Redesigning an antibody against a Pseudanabaena tetratricopeptide repeat protein

The target is a tetratricopeptide repeat protein from Pseudanabaena, or possibly one domain of it: MKCPVCRAIYRPSRINEDSRSIASTSCHRCGVDLAPLICLHDLALCHHREAIQSYISGDLMEAISQNQRAIALYSSNADFYVLAGQVFALLGELEEAIAAWHKAIEINPKHPKAGELLRILGIVPLV

The starting binder is an antibody Fv of 237 residues: VH: QVQLVQSGAEVKKPGSSVKVSCKASGGTSALLAFSWVRQAPGQGLEWMGGIWRLMFIDNYAQKFQGRVTITADESTSTAYMELSSLRSEDTAVYYCAREKPYRSRSSGKYGGVMDIWGQGTTVTVSS VL: QSALTQPASVSASPGQSITISCTGTSSDIGGYNYVSWYQQHPGKAPKLLIFDVSRRASGVSHRFSGSKSGNTASLTISGLQAEDEADYYCASEVGPNVHVFGTGTKVTVL

This is the structural model for those sequences.
Amino acid sequence: MKCPVCRAIYRPSRINEDSRSIASTSCHRCGVDLAPLICLHDLALCHHREAIQSYISGDLMEAISQNQRAIALYSSNADFYVLAGQVFALLGELEEAIAAWHKAIEINPKHPKAGELLRILGIVPLV
Amino acid sequence: QVQLVQSGAEVKKPGSSVKVSCKASGGTSALLAFSWVRQAPGQGLEWMGGIWRLMFIDNYAQKFQGRVTITADESTSTAYMELSSLRSEDTAVYYCAREKPYRSRSSGKYGGVMDIWGQGTTVTVSS
Amino acid sequence: QSALTQPASVSASPGQSITISCTGTSSDIGGYNYVSWYQQHPGKAPKLLIFDVSRRASGVSHRFSGSKSGNTASLTISGLQAEDEADYYCASEVGPNVHVFGTGTKVTVL
């Protein structure tokens, strides 16, 4: 995730199983507290998980609803736009699907799925 | 419109493999979701497996697990089915079929149907 | 992964109506509305007739209708014609891109 103040990249440490300690939530460059942003991202991930479950079960309207909540809470996770594009493609909205996958690549140029999805459609990524 | 053209008839020995091709004339979108179905002489239709490429889902009927491989080549708009360790019981006509997603009127959930079929490929396994 | 059960054959005279049953379980037909029907003439590829239990595919005659009750789906052919002589298969989807066909029914027009 990127710091909203100075745009330095923040990579939280994995929780150490032995200590159960949480790594520092301060930006290493500017010192701003990132705890509120981390909390919003965690809530967004819950909605995204529900969206994936709905997508797998074929309930695309619920998948859209849950995934839109995830994006509203945290708009800079590429995985959310990958799923949005997959749902649009199943709805037959290929232009919207392509736009969503380009957004995912804009956020994460090395996203493992977004480039593959565009290549399946025979499209070269914009970036 | 969309057409699926399959490779020609094959005669194979027991224990060998066969790879049947299925070329779509409607571009890569015709092969976003597809299935392989076989029909032994005088017998019914038997679903072998299929792929929904944008969902990253591939499934195989339990009967064929470990012997069948289903792939697609986006650069040539061609799907493939390879069946290994051939037996005389594998003598059949092999069909490829495009799957088209639809929304169920009663549940609102999405399914798929085989709406466009290839002409079939006869594979004869003679001992 | 058991095939859906259909009668082996059904026959009727031109102009009559026939109904082909397709029986599954609560895990396929009974639990989902992913029922489809296919027509196959001798030497030809199957053709989609009905999907989502009762919806006709494009270009399919209104003489074909589908329904479902419990674990049994039905295809009705009204006003039977000579060209309706073919094999008919039901299918159910039991997950994304996972299909099960029925045993097939040969329709003979007398």

The site is mostly helical. It includes a stretch from Tyr55 to Met61 with a short loop at Gly58 and Asp59, a patch around Gln86, Leu90 and Leu91, and a helix running through Lys113, Glu116, Leu117, Ile120 and Leu121. The antibody starts out touching it with all three heavy-chain CDR loops. Residues are numbered sequentially along each chain, with no antibody numbering scheme.

Every structure and outcome here is computed, and none is measured. Each design adds one mutation to the running best, which at first is the starting antibody.

Problem: Heavy-chain Met55, in CDR-H2, lies against the target's Tyr55 and Leu90. What does Met55Lys do?

Solution: Predicted affinity rises, and this design becomes the running best. The lysine still rests on the target's Tyr55 and donates a hydrogen bond to the backbone of its Ile56. Heavy-chain Ile57 gains contact with that same Ile56, while heavy-chain Leu54 loses the target's Ile120. Lysine probably suits the spot because its carbon stem can cover a ring while its amine reaches a backbone carbonyl.

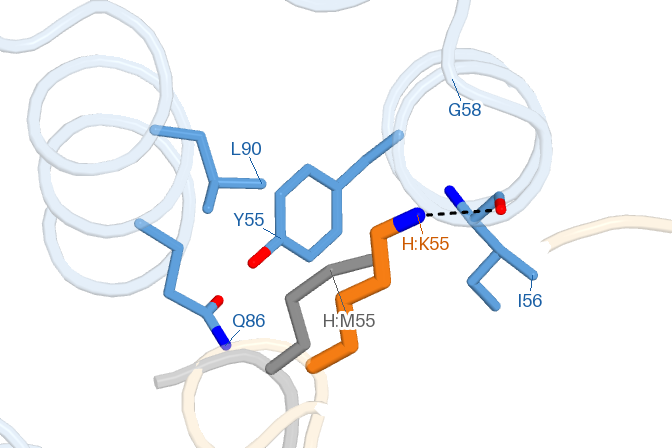
Heavy-chain Met55Lys, with the old side chain in gray, the new one in orange, and the target's Tyr55, Ile56, Gly58, Gln86 and Leu90 in blue. The close-ups each come from a single predicted structure, whose polar contacts are dashed; the text counts only contacts that most of the models share.

Problem: Heavy-chain Arg53, also in CDR-H2, leans on the target's Ile120. How does Arg53Ile fare?

Solution: Predicted binding is greatly reduced, and the model cannot place the antibody with confidence. Pairing two isoleucines sounds reasonable, but the short, branched side chain may lack arginine's reach or its polar tip.

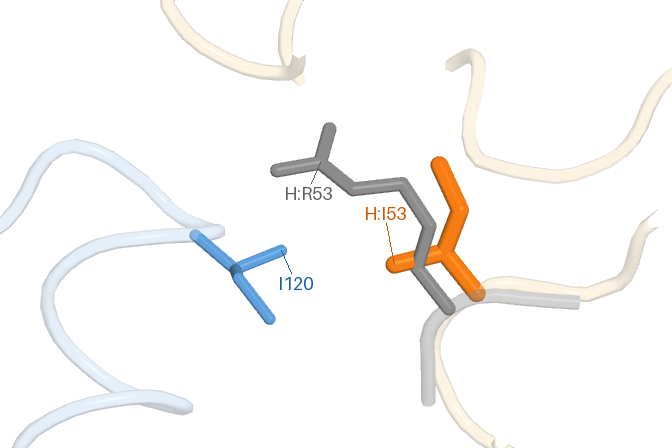
Heavy-chain Arg53Ile beside the target's Ile120.

Problem: Heavy-chain Pro101, in CDR-H3, only grazes the target's Leu90. What follows from Pro101Val?

Solution: The design scores below the running best. Valine makes the same faint contact, so the contacts do not explain the drop. Proline restricts the backbone, and it may be helping to hold the loop in shape.

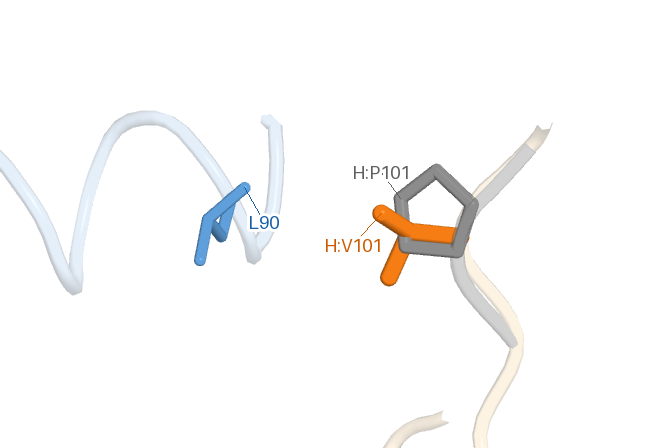
Heavy-chain Pro101Val near the target's Leu90.

Problem: Heavy-chain Tyr110, in CDR-H3, forms a main-chain hydrogen bond with the target's Gly58 and sits against Gly58, Leu60 and Leu91. What happens with Tyr110Leu?

Solution: Predicted binding is essentially unchanged, and the running best keeps tyrosine. Leucine preserves the hydrogen bond and the contacts with Gly58 and Leu60, but misses Leu91. Heavy-chain Lys55 and Ile57 also lose their links to the target's Ile56, and light-chain Pro96 leaves the target's Ser57. The aromatic ring appears dispensable if its replacement preserves the main-chain pairing and some nonpolar contact.

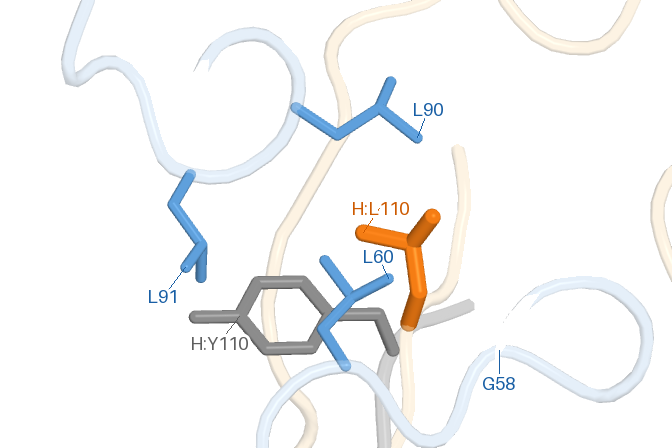
Heavy-chain Tyr110Leu with the target's Gly58, Leu60, Leu90 and Leu91.

Problem: Heavy-chain Arg53 rests on the target's Ile120. What is the effect of Arg53Tyr?

Solution: Predicted affinity falls steeply, and no reliable binding arrangement emerges. Tyrosine is large, so size alone does not seem to be enough. Like isoleucine, it lacks arginine's flexibility and positive charge.

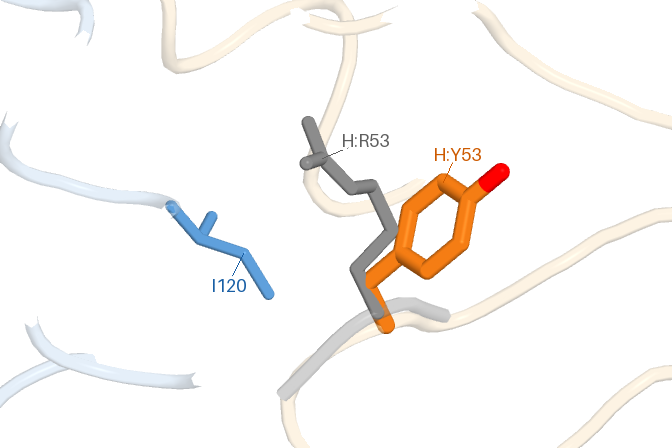
Heavy-chain Arg53Tyr beside the target's Ile120.

Problem: Heavy-chain Tyr110 touches the target's Gly58, Leu60 and Leu91, and its backbone bonds to Gly58. Where does Tyr110Gly leave the design?

Solution: It scores far below the running best, with the antibody's position left uncertain. Glycine could in principle make the same backbone bond. However, it offers nothing to cover Leu60, which tyrosine and leucine both do, and it probably loosens the loop.

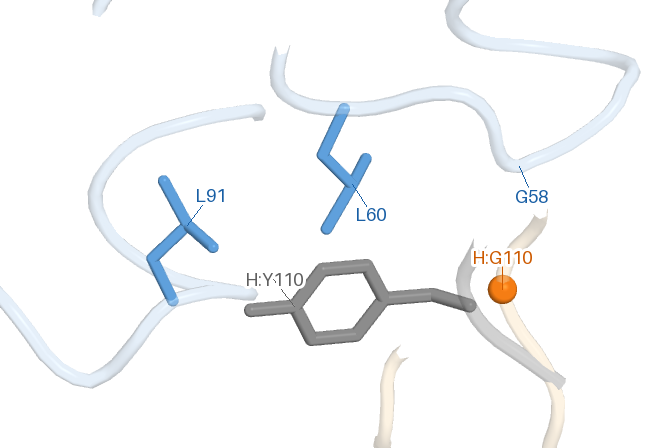
Heavy-chain Tyr110Gly with the target's Gly58, Leu60 and Leu91.

Problem: Heavy-chain Pro101 lies just within reach of the target's Leu90. How does the design respond to Pro101Lys?

Solution: The mutation is predicted to impair binding severely, and the modelled complex is no longer dependable. As with valine, proline's backbone restraint is gone. Lysine also brings a long, charged side chain near a leucine, which may account for the larger loss.

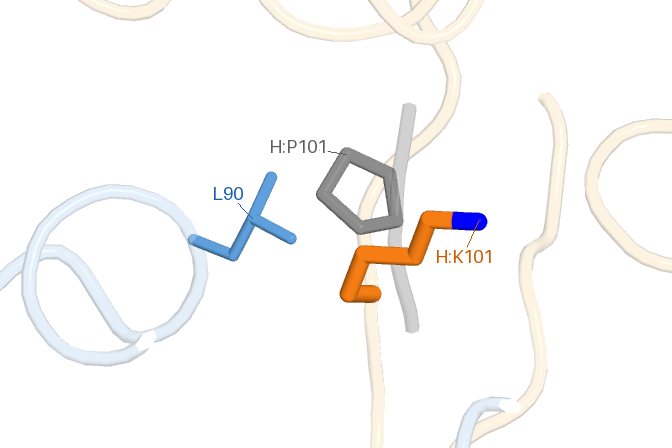
Heavy-chain Pro101Lys near the target's Leu90.

Problem: Heavy-chain Phe56, in CDR-H2, lies across the target's Lys113, Glu116 and Leu117. What comes of Phe56Ser?

Solution: Predicted affinity drops sharply, and the model finds no convincing fit. The ring can cover both the leucine and the carbon stems of the two charged residues on this helix. Serine is probably too small and polar to do that job.

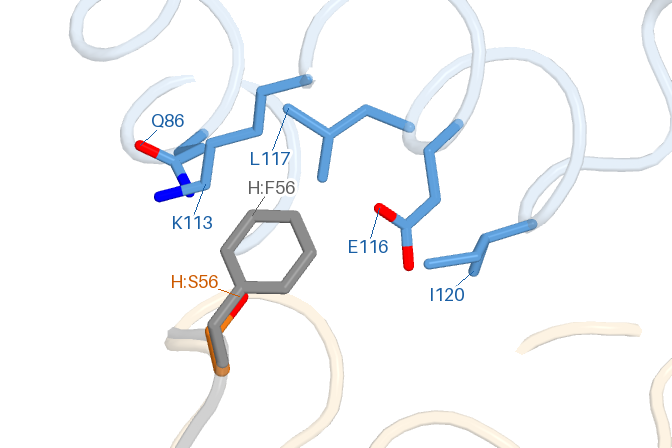
Heavy-chain Phe56Ser with the target's Gln86, Lys113, Glu116, Leu117 and Ile120.

Problem: Heavy-chain Arg53 has the target's Ile120 as its partner. What does Arg53Gly do?

Solution: Predicted binding is again much reduced, with no settled placement. A branched side chain, an aromatic one and none at all have each fallen far short here. That suggests something particular to arginine, perhaps its reach, its charge or a role in shaping CDR-H2, though one nonpolar contact cannot tell us which.

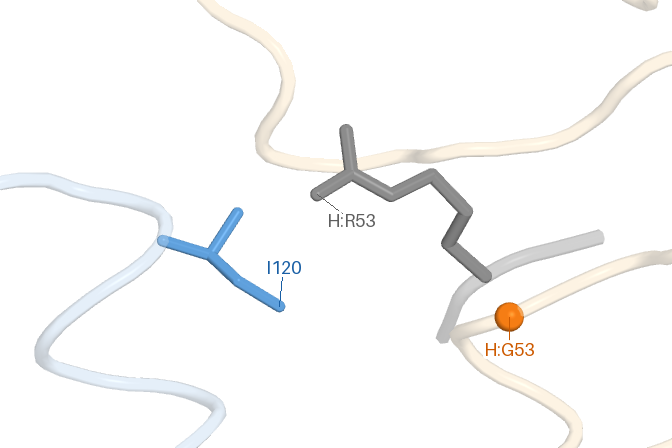
Heavy-chain Arg53Gly beside the target's Ile120.

Problem: Heavy-chain Val113, in CDR-H3, has no consistent contact with the target. How does Val113Ala compare?

Solution: Predicted affinity falls. Alanine makes no lasting contact either, so the interface offers no direct explanation. Valine may support the base of CDR-H3 from within the antibody.

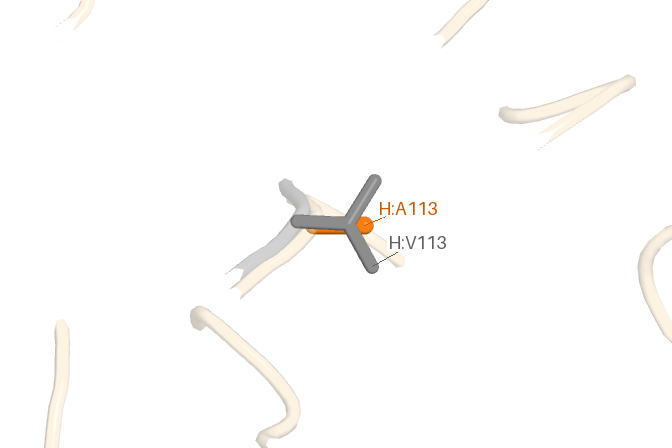
Heavy-chain Val113Ala, with no target residue close enough to be drawn.

Problem: Light-chain Pro96, in CDR-L3, touches the target's Ser57. What is the result of Pro96Leu?

Solution: The design scores about level with the running best, so proline stays. Leucine meets the target's Ile56 in place of Ser57, and heavy-chain Lys55 also settles against Ile56. This looks like an even exchange of contacts at the edge of the site.

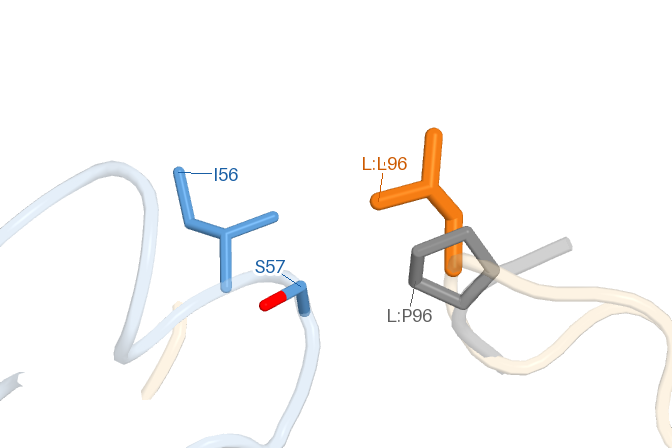
Light-chain Pro96Leu with the target's Ile56 and Ser57.

Problem: In the running best, heavy-chain Leu54 of CDR-H2 sits against the target's Ala89 and Leu90, and its backbone hydrogen-bonds to the target's Tyr55 and Gln86. What happens with Leu54Ile?

Solution: Predicted binding is improved, making Leu54Ile + Met55Lys the running best. Isoleucine keeps the bond to Gln86 and the contacts with Ala89 and Leu90, and now also presses against Gln86. Heavy-chain Lys109 gains contact with the target's Gly58.

Several links disappear: the backbone bond to the target's Tyr55, those from heavy-chain Lys55 and Ile57 to the target's Ile56, and that from light-chain Pro96 to the target's Ser57. Branching closer to the backbone may give a snugger fit that outweighs these losses.

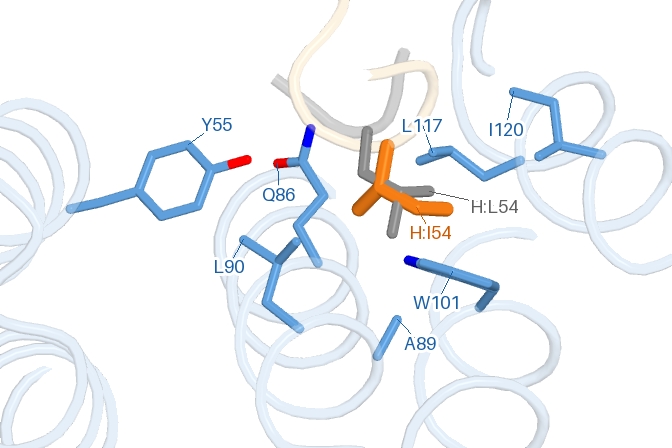
Heavy-chain Leu54Ile with the target's Tyr55, Gln86, Ala89, Leu90, Trp101, Leu117 and Ile120.

Problem: Heavy-chain Lys55 now rests on the target's Leu90. With Ile54 beside it, how does the reversion Lys55Met fare?

Solution: Predicted affinity falls a long way. Methionine touches the target's Tyr55 and Leu90, and heavy-chain Ile54 gains a backbone bond to that tyrosine, so the contacts do not explain the loss. Lysine is favored with either neighbor, even without its bond to the target's Ile56, which suggests that its charge or polarity matters beyond any single bond.

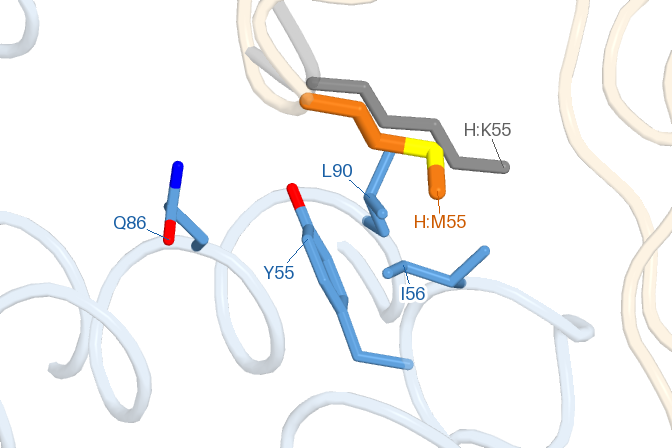
Heavy-chain Lys55Met with the target's Tyr55, Ile56, Gln86 and Leu90.

Problem: Heavy-chain Trp52, in CDR-H2, lies against the target's Leu90. What follows from Trp52Met?

Solution: The mutation is predicted to improve binding, and Trp52Met + Leu54Ile + Met55Lys becomes the running best. Methionine has no persistent contact with the target, but heavy-chain Lys55 gains a hydrogen bond to the backbone of the target's Tyr55. Removing the bulky ring may let the rest of the loop seat more comfortably.

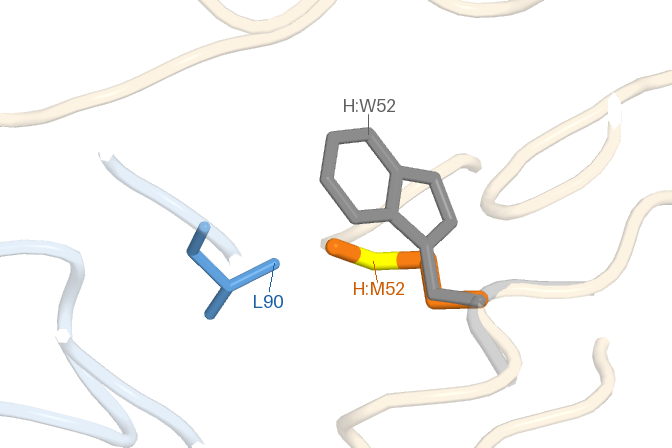
Heavy-chain Trp52Met near the target's Leu90.

Problem: Heavy-chain Pro101 still only brushes the target's Leu90. What does Pro101Val do now that CDR-H2 carries three mutations?

Solution: The design scores far below the running best, a larger gap than this mutation produced before. Valine again just skims Leu90. Every replacement tried here lowers predicted affinity, which fits a role for proline in shaping the loop.

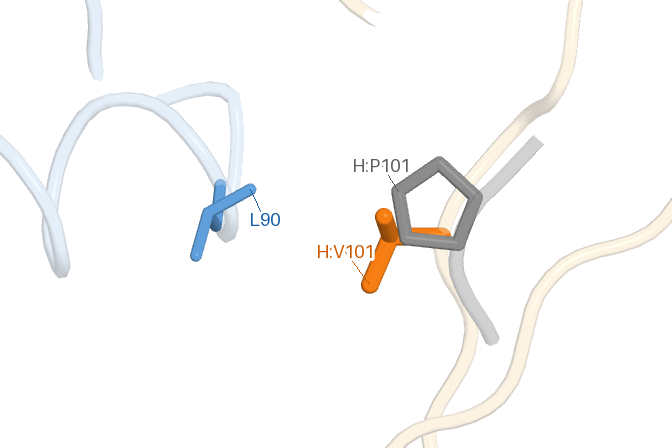
Heavy-chain Pro101Val near the target's Leu90.

Problem: Heavy-chain Tyr110 retains its main-chain bond with the target's Gly58 and covers Leu60 and Leu91. How does Tyr110Ile compare?

Solution: Predicted binding is greatly reduced, and the antibody has no trustworthy placement. Leucine was tolerated, so being nonpolar is not enough. Isoleucine's branch next to the backbone may disturb the pairing with Gly58, although the two were tried on different running bests.

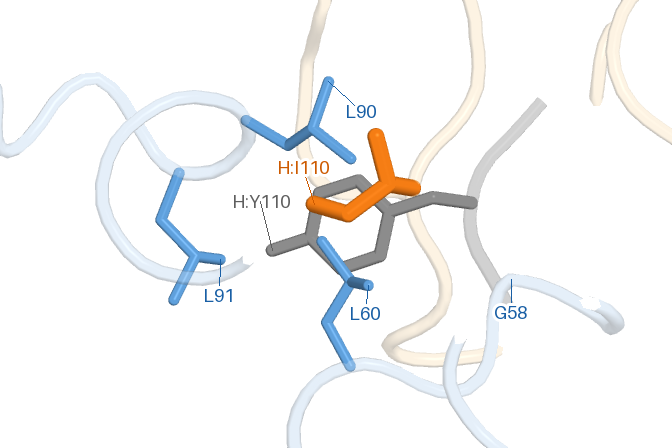
Heavy-chain Tyr110Ile with the target's Gly58, Leu60, Leu90 and Leu91.

The best design overall carries heavy-chain Trp52Met + Leu54Ile + Met55Lys. It scores far above the starting antibody, and its interface is predicted with confidence.

Its sequence is: VH: QVQLVQSGAEVKKPGSSVKVSCKASGGTSALLAFSWVRQAPGQGLEWMGGIMRIKFIDNYAQKFQGRVTITADESTSTAYMELSSLRSEDTAVYYCAREKPYRSRSSGKYGGVMDIWGQGTTVTVSS VL: QSALTQPASVSASPGQSITISCTGTSSDIGGYNYVSWYQQHPGKAPKLLIFDVSRRASGVSHRFSGSKSGNTASLTISGLQAEDEADYYCASEVGPNVHVFGTGTKVTVL

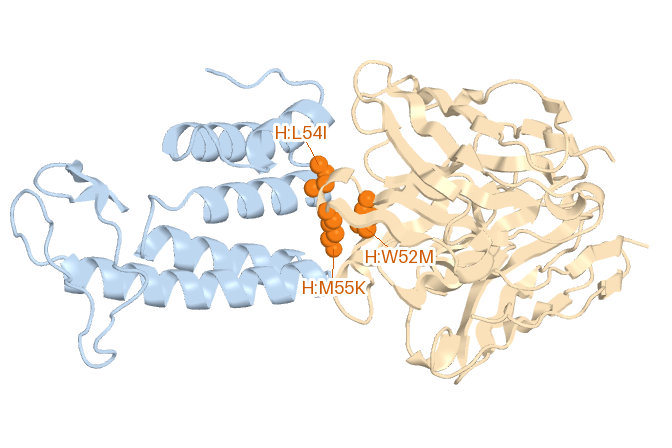
The whole final complex, with the target in pale blue, the binder in pale orange and the side chains that differ from the start as orange spheres.

In this model, heavy-chain Leu32, Arg103 and Lys109 also contribute, meeting the target at Leu121, Met61 and the Gly58–Asp59 loop respectively. Heavy-chain framework residue Glu74 touches the target's Arg119 but sits near the like charge of its Glu116. None of these binder positions was varied.

Against this target, the predictions favor an interface carried by CDR-H2 and CDR-H3. In CDR-H2 they favor methionine over tryptophan at 52, arginine at 53 against the target's Ile120, and isoleucine at 54 against its Gln86, Ala89 and Leu90. Position 55 does better with lysine, which offers a nonpolar stem and an amine for the target's backbone. Position 56 appears to need a broad side chain such as phenylalanine across the helix from Lys113 to Ile120.

In CDR-H3, the predictions favor tyrosine at 110, with leucine a plausible substitute, pairing with the target's Gly58 and covering its Leu60. They also favor keeping Pro101 and Val113, despite little or no contact, while light-chain 96 accepts proline or leucine. The changes to avoid are replacing heavy-chain Arg53 or Pro101, shrinking Phe56 or Val113, returning to methionine at 55, and putting glycine or isoleucine at 110.